# Mutating a nanobody against a toxin-antitoxin repressor

The target is the cytotoxic translational repressor of a toxin-antitoxin stability system from Ferranicluibacter rubi.

Target sequence: MKRVAYSKQAESYLKRVQPRRRKAIVEKIEAYARGESVDAKPLKGGAMVRIRIGGDRAIVDSLTALVIVVKVGPRGDVYKE

Starting nanobody, numbered sequentially along the chain: QVQLQESGGGLVQAGGSLRLSCAASGRTFSDYAMGWFRQAPGKEREFVTAISQSGVLTNYADSVKGRFTISRDNAKNTAYLQMNSLKPEDTAVYYCAGSRFYSRELSVGVAYWGQGTQVTVSS

Folding the sequences together gives this model.
């Protein structure tokens, strides 16, 4: 399993959402890190991957041994700078 | 830069309790996930517990689950480790650590380490 690391921005969003949504997001990212099939696709530019979790999206940088969760947010907001 | 200073260590009998504090200097404490590690003489440093930047995510080593509780007060720039039901095996130097990334074992990007505080549990 790749290690999963959360940025401040991602963690702040997880704080704000209902516990059920938080659990779902964490579990899906961990499934991705285990190599399980999830709804994920590369973003333009090639460095990042977008994972879909219901109405939420996670932007991750997936390295050989590490998944850095850069940002989490609702659809539409996750791409804002 | 952030400096971390542990306090609250000491000598305690088995079954007893201690509360460690990790005071952080600087105004960016809330940007950091925090954790505690420990190192007994002749052993490798081991993970004890971690808490995310806001406190919403936590993780504990199996050896301390149910006995230790990590918390933080971002208004006071301080992280805490409440240690209950202490055992001689808990004897170690305890270090607090800070990272911009939360991970289950605080194993990614640890940027700051405290100086350590000795905890000794006698039988």
């Amino acid at each position: 399993m790749k290690r999963v690391a959360y940025s401040k921005q991602a963690e702040s969003y997880l704080k704000r959402v209902q516990p059920r949504r938080r659990k779902a997001i964490v579990e899906k990212i961990e499934a991705y890190a285990r190599g399980e099939s999830v709804d994920a696709k590369p973003l333009k530019g090639g460095a990042m991957v977008r994972i879909r979790i219901g109405g939420d999206r996670a932007i991750v940088d997936s390295l050989t041994a590490l998944v850095i969760v850069v940002k989490v947010g609702p659809r539409g907001d996750v791409y804002k700078e | 830069q952030v400096q971390l200073q542990e306090s609250g260590g000491g000598l305690v009998q088995a079954g007893g309790s201690l509360r460690l504090s990790c005071a952080a200097s600087g105004r960016t404490f809330s940007d950091y996930a925090m954790g505690w590690f420990r190192q007994a003489p002749g052993k490798e440093r081991e993970f004890v517990t971690a808490i995310s930047q806001s406190g919403v995510l936590t993780n504990y080593a199996d050896s301390v689950k149910g006995r230790f509780t990590i918390s933080r007060d971002n208004a006071k720039n301080t992280a805490y480790l409440q240690m209950n039901s202490l055992k001689p095996e808990d004897t170690a130097v305890y270090y607090c650590a800070g990272s911009r990334f939360y991970s289950r074992e605080l194993s990614v990007g640890v940027a700051y380490w405290g100086q350590g505080t000795q905890v000794t549990v006698s039988s």

Every structure and binding outcome here is a computational prediction, not a measurement.

## 1. Is F101L predicted to be good or bad for binding?

Good. In the binder's CDR3, Phe101 lies against target Ala5, Tyr6, Ser7 and Ile68. Leucine keeps all but Ile68, so a smaller hydrophobic side chain may fit this patch better than a ring. F101L joins the template, the best design so far, on which each step builds.

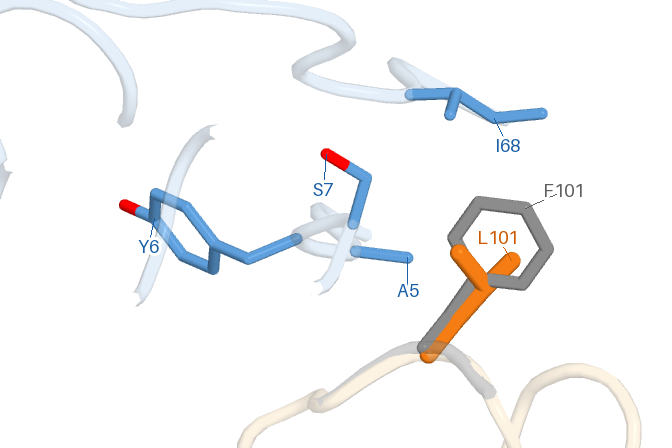
F101L beside target Ala5, Tyr6, Ser7 and Ile68, with the old side chain gray, the new one orange and target residues blue. Throughout, dashed lines are the polar contacts of just the one model drawn; the text counts only contacts that most of the models share.

## 2. Is R100P a stronger binder in the model, a weaker one, or no different?

Much weaker, so it is dropped. Arg100 in CDR3 only grazes target Tyr6, Ser7 and Lys8. Proline brushes just Tyr6, and the binder's Leu101 loses its packing there. Arginine may help shape the loop in a way that rigid proline cannot.

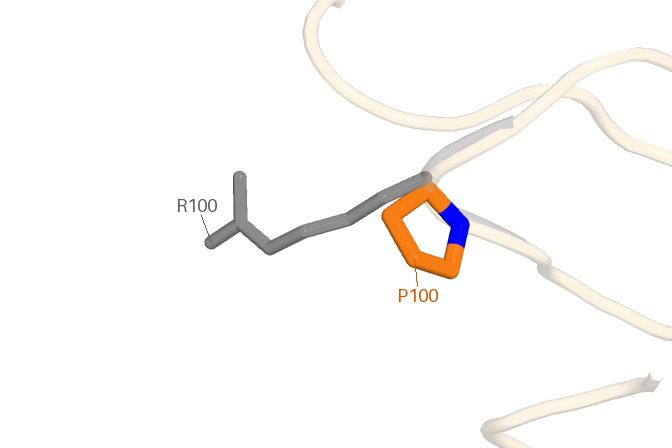
R100P, with no target residue near enough to draw.

## 3. With R104H, does predicted binding climb, drop or hold steady?

It drops sharply, and the template stands. Arg104 in CDR3 lightly touches target Val4 and Glu30, while the histidine variant has no reliable placement on the target. Histidine is shorter and mostly neutral, so it may forfeit an attraction to Glu30.

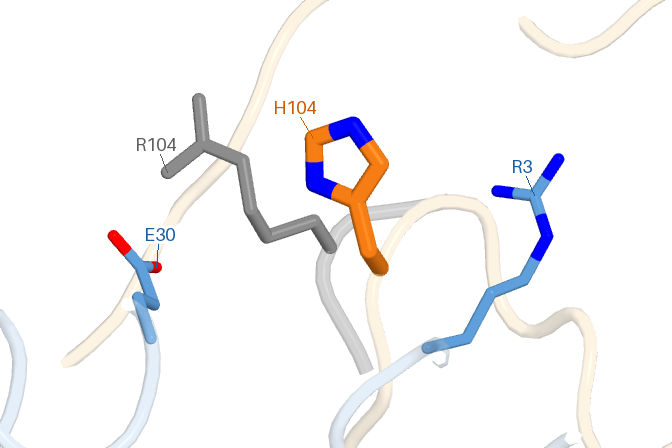
R104H near target Arg3 and Glu30.

## 4. Does D31Y sacrifice, preserve or improve predicted binding strength?

It sacrifices a great deal and is discarded. Asp31 in CDR1 forms a salt bridge with Lys8 on a target helix. With tyrosine the complex cannot be modelled confidently, which suggests that the charge pair helps anchor the binder.

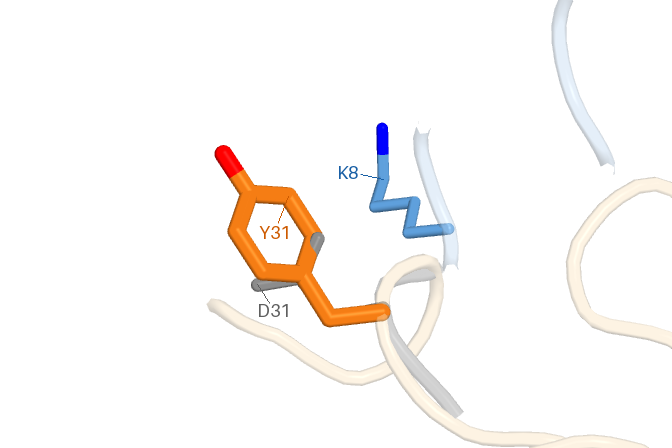
D31Y near target Lys8.

## 5. Is S107Y predicted to strengthen or weaken binding?

To weaken it greatly, so it is left out. Ser107 in CDR3 makes a backbone hydrogen bond with Arg3 on a target strand. Tyrosine rests against Arg3 but loses that bond, perhaps because its bulk shifts the loop. A new salt bridge from the binder's Glu105 to Arg3 does not compensate.

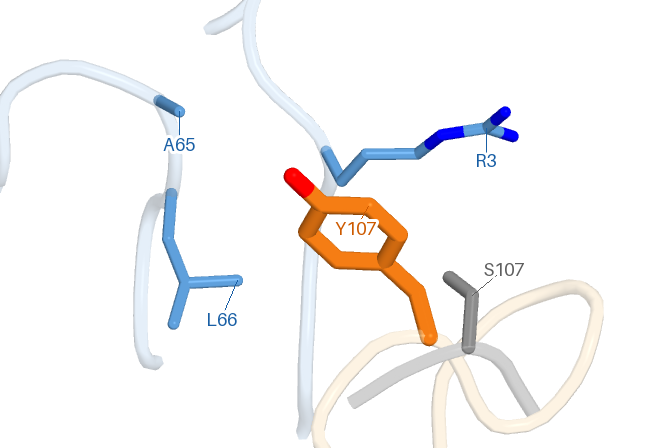
S107Y with target Arg3, Ala65 and Leu66.

## 6. Would S107N be expected to bind any differently from the template?

Yes, more strongly. Asparagine keeps serine's backbone hydrogen bond with target Arg3 and also packs against that residue. A compact polar side chain seems to add contact without disturbing the loop. The template now carries F101L and S107N.

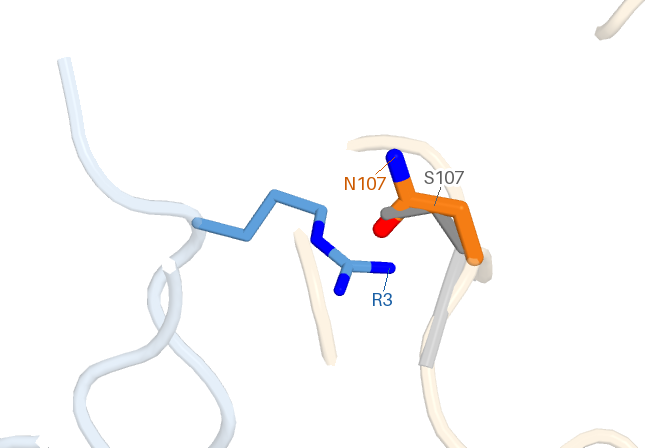
S107N beside target Arg3.

## 7. Good or bad for predicted binding: L101S?

Very bad, and leucine stays. In the current template, Leu101 covers target Ala5 and Ser7, whereas the serine variant finds no dependable binding position. Small, polar serine probably leaves this patch without enough hydrophobic cover.

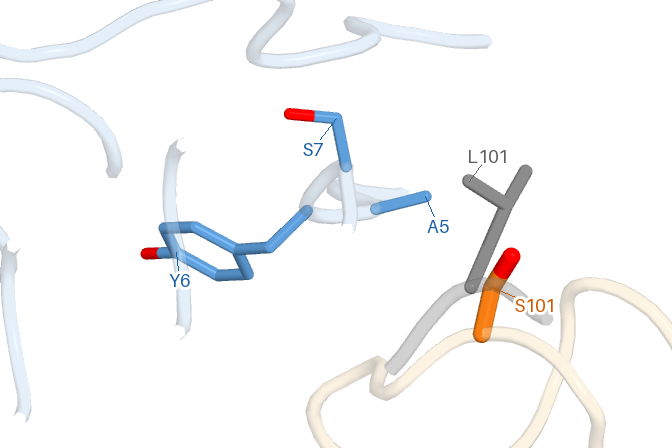
L101S with target Ala5, Tyr6 and Ser7.

## 8. Where does the prediction put S103D: stronger, weaker or unchanged?

Far weaker, so serine remains. Both residues sit against target Ala5 from CDR3, but the surroundings change. The binder's Asn107 loses its hydrogen bond with Arg3, Val108 leaves Ala5, and Leu57 trades Arg22 for Tyr6. A charge beside nonpolar Ala5 may push the loop out of place.

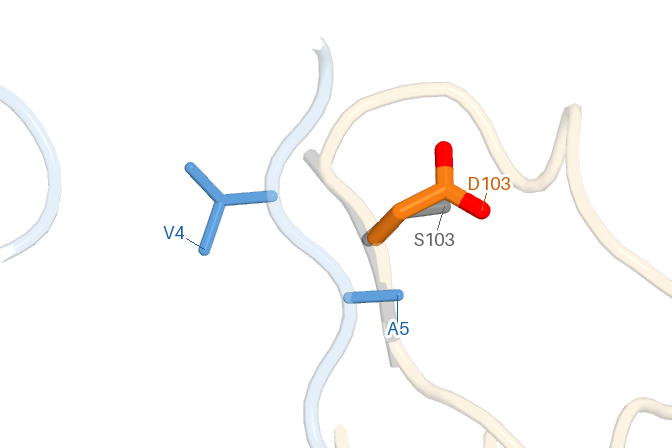
S103D beside target Val4 and Ala5.

## 9. Judge Q53E: which way does predicted binding move, if at all?

Down, and the template is unchanged. Gln53 in CDR2 lies against target Lys8 and Glu11. Glutamate gains a salt bridge with Lys8 but brings its negative charge close to Glu11. The binder's Asp31 also swaps its own salt bridge to Lys8 for a backbone hydrogen bond, so the mutation appears to relocate a charge pair while adding repulsion.

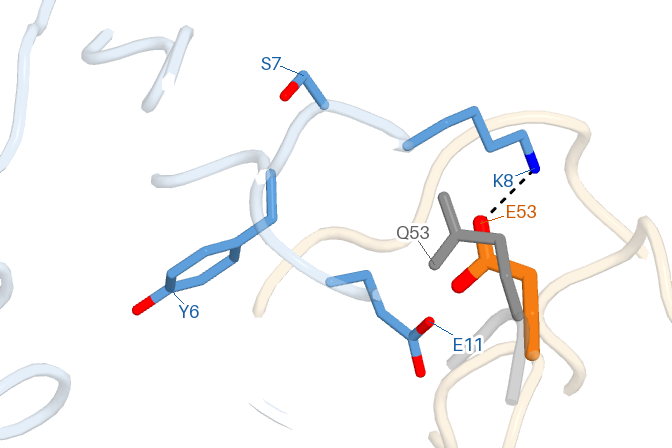
Q53E with target Tyr6, Ser7, Lys8 and Glu11.

## 10. Does N107L cost or gain binding strength in the model?

It costs a lot and is not kept. Asn107 hydrogen-bonds and packs with target Arg3, but leucine holds no lasting contact, and the binder's Val108 loses Arg3 too. The side chains are similar in size, so polarity probably matters here.

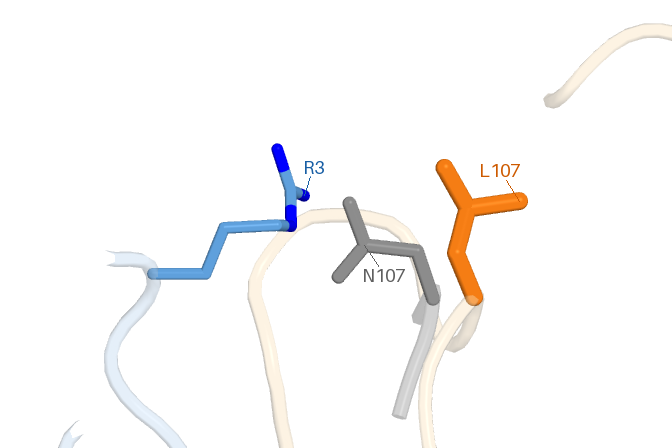
N107L near target Arg3.

## 11. Should L57Y strengthen or weaken modelled binding?

It weakens it substantially and is set aside. Leu57 in CDR2 rests on target Arg22, and tyrosine reaches Leu14 as well. The binder's Leu101 gains Ile68, but Val56 loses Arg22, and a salt bridge that Arg104 makes with Glu30 in this template disappears. The larger ring may displace the binder.

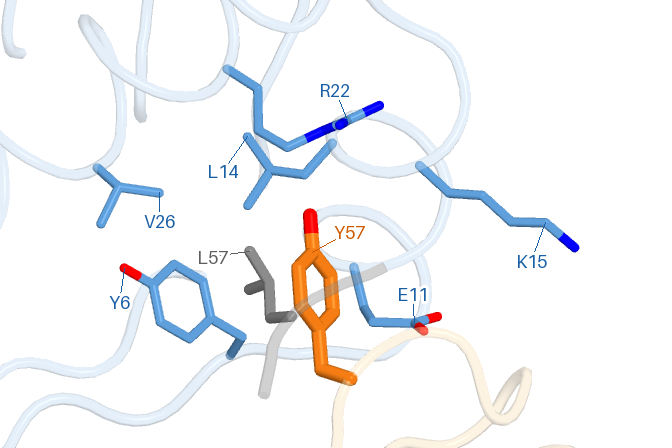
L57Y with target residues including Tyr6, Leu14 and Arg22.

## 12. Would V108M change how the template is predicted to bind?

Yes, it binds far more weakly, so valine stays. Val108 in CDR3 nestles against target Arg3, Ala5 and Leu66, and methionine gives up Arg3. Farther off, the binder's Gln53 leaves Lys8 and Glu11, and Leu101 leaves Ser7. The longer side chain may tilt the binder on the strand.

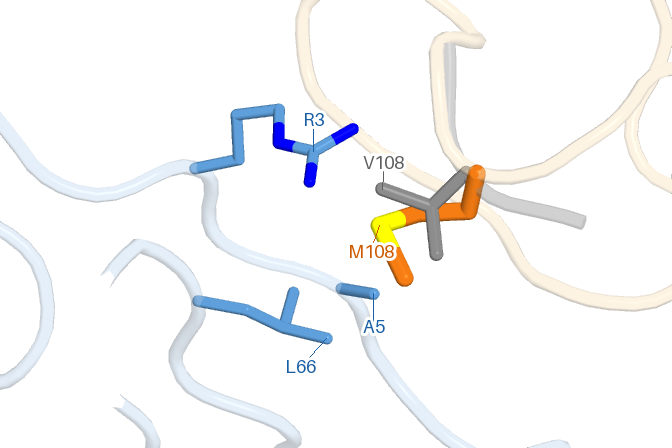
V108M with target Arg3, Ala5 and Leu66.

## 13. Is Q53K good or bad for binding, as computed?

Very bad, and it is discarded. Glutamine's contacts with target Lys8 and Glu11 give way to a complex that cannot be placed with confidence. Lysine could attract Glu11 but would repel Lys8. Since glutamate also does worse, this spot between opposite charges seems to prefer a neutral residue.

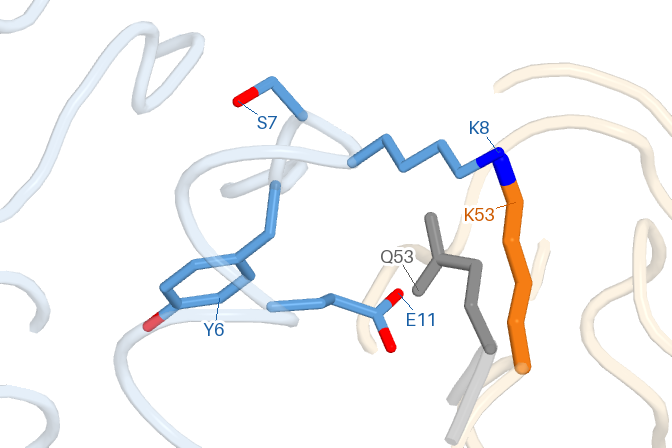
Q53K with target Tyr6, Ser7, Lys8 and Glu11.

## 14. How does N107H sort in the prediction: stronger, weaker or the same?

Weaker, so asparagine remains. Histidine still leans on target Arg3, but the backbone hydrogen bond goes, as does the contact between the binder's Val108 and Arg3. As with tyrosine, a ring seems to hinder the approach that the bond needs.

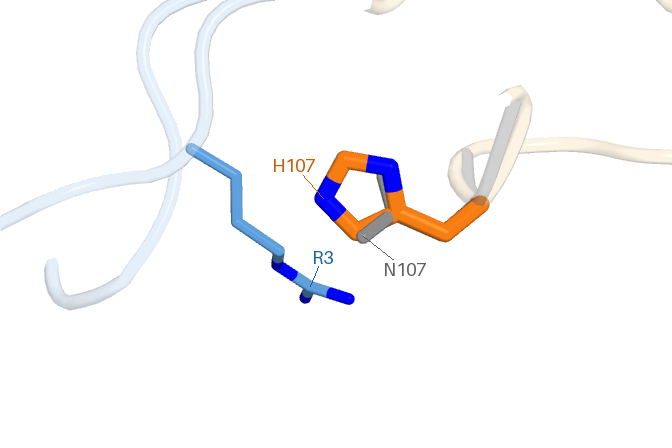
N107H beside target Arg3.

## 15. For V56Y, does expected binding rise, fall or stay level?

It falls steeply, and the template stands. Val56 in CDR2 touches target Lys15 and Arg22. Tyrosine keeps both and adds a hydrogen bond to Arg22, but the binder's Leu57 loses Arg22 and Arg104 loses its salt bridge with Glu30. Making room for the ring apparently costs more than the new bond returns.

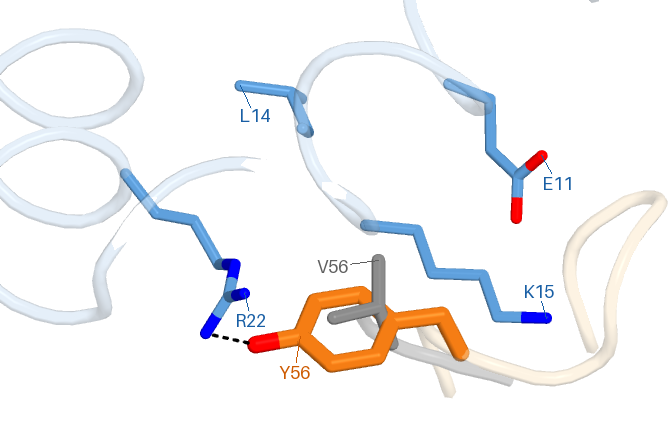
V56Y with target Glu11, Leu14, Lys15 and Arg22.

## 16. Is predicted strength improved, preserved or sacrificed by R100Y?

Sacrificed, heavily, so arginine stays. Arg100 only skims target Tyr6 and Lys8, and tyrosine makes no consistent contact. The binder's Gln53 also loses Lys8 and Glu11, and Leu101 loses Ser7. Direct contacts at position 100 explain little, so, as with proline, the effect is probably on loop shape.

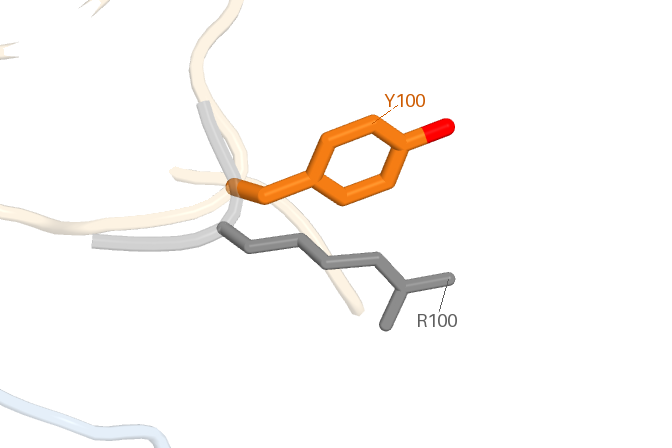
R100Y, with no target residue within drawing range.

## 17. Is N107D predicted to tighten or loosen binding?

Neither, as it stays about the same and the template keeps asparagine. Aspartate retains the backbone hydrogen bond with target Arg3 but not the packing. Its negative charge may offset that loss, although no salt bridge appears.

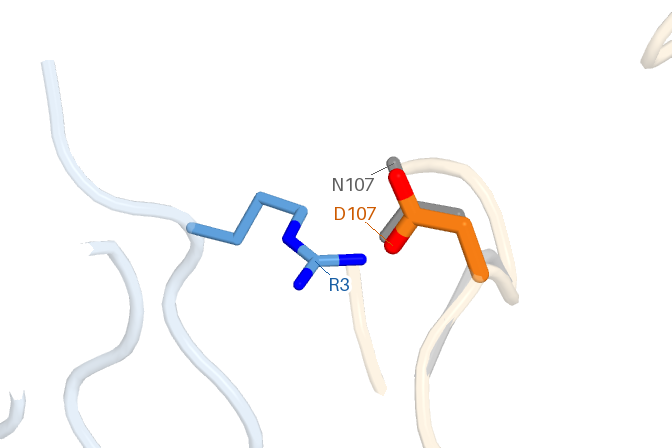
N107D beside target Arg3.

## 18. Would L101T bind any differently from the template in the model?

Yes, much more weakly, and it is dropped. Where leucine packs against target Ala5 and Ser7, threonine just brushes Ala5 and Tyr6. The binder's Gln53 loses Lys8 and Glu11, and Val108 loses Leu66, despite new contacts from Leu57 and Arg104. Like serine, threonine is probably too short and polar.

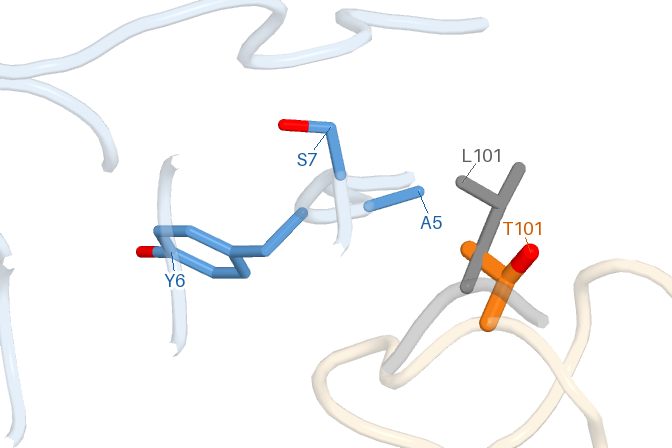
L101T with target Ala5, Tyr6 and Ser7.

## Which design comes out best, and what does this target want?

The best design carries F101L and S107N. It is predicted to bind far better than the starting nanobody, with a confidently modelled interface.

Final sequence: QVQLQESGGGLVQAGGSLRLSCAASGRTFSDYAMGWFRQAPGKEREFVTAISQSGVLTNYADSVKGRFTISRDNAKNTAYLQMNSLKPEDTAVYYCAGSRLYSRELNVGVAYWGQGTQVTVSS

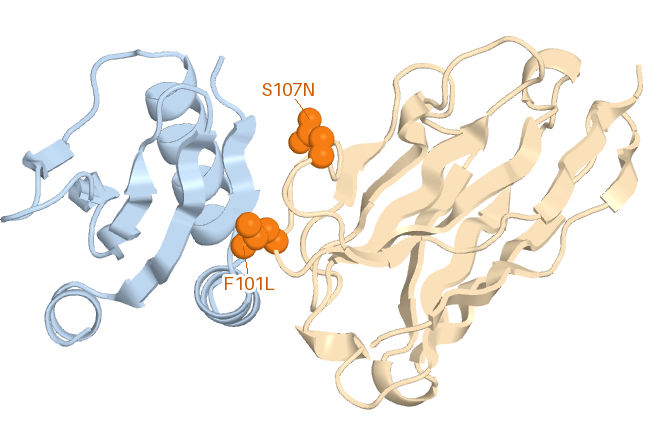
The final complex, with the target pale blue, the binder pale orange and the side chains changed from the start as orange spheres.

Along the target's strand from Arg3 to Tyr6, the predictions favor a closely fitted CDR3. Binder position 101 does best with mid-sized, hydrophobic leucine over Ala5 and Ser7. Position 107 wants a compact polar residue, asparagine or aspartate, that preserves the backbone hydrogen bond with Arg3. Small, uncharged Ser103 and Val108 cover Ala5, with Val108 also reaching Arg3 and Leu66. Tyr102 pairs backbone to backbone with target Tyr6, though it is never varied.

On the helices, the predictions favor keeping the salt bridges from binder Asp31 to target Lys8 and from binder Arg104 to target Glu30. Neutral Gln53 suits the space between Lys8 and Glu11, while aliphatic Val56 and Leu57 suit Arg22. The binder's Ser52 and Ser54, also untested, hydrogen-bond to Glu11.

The predictions argue against tyrosine at binder positions 31, 56, 57 and 107, charges at 53 and 103, small polar residues at 101 and a longer side chain at 108. They also favor leaving Arg100 in place, however little it touches the target.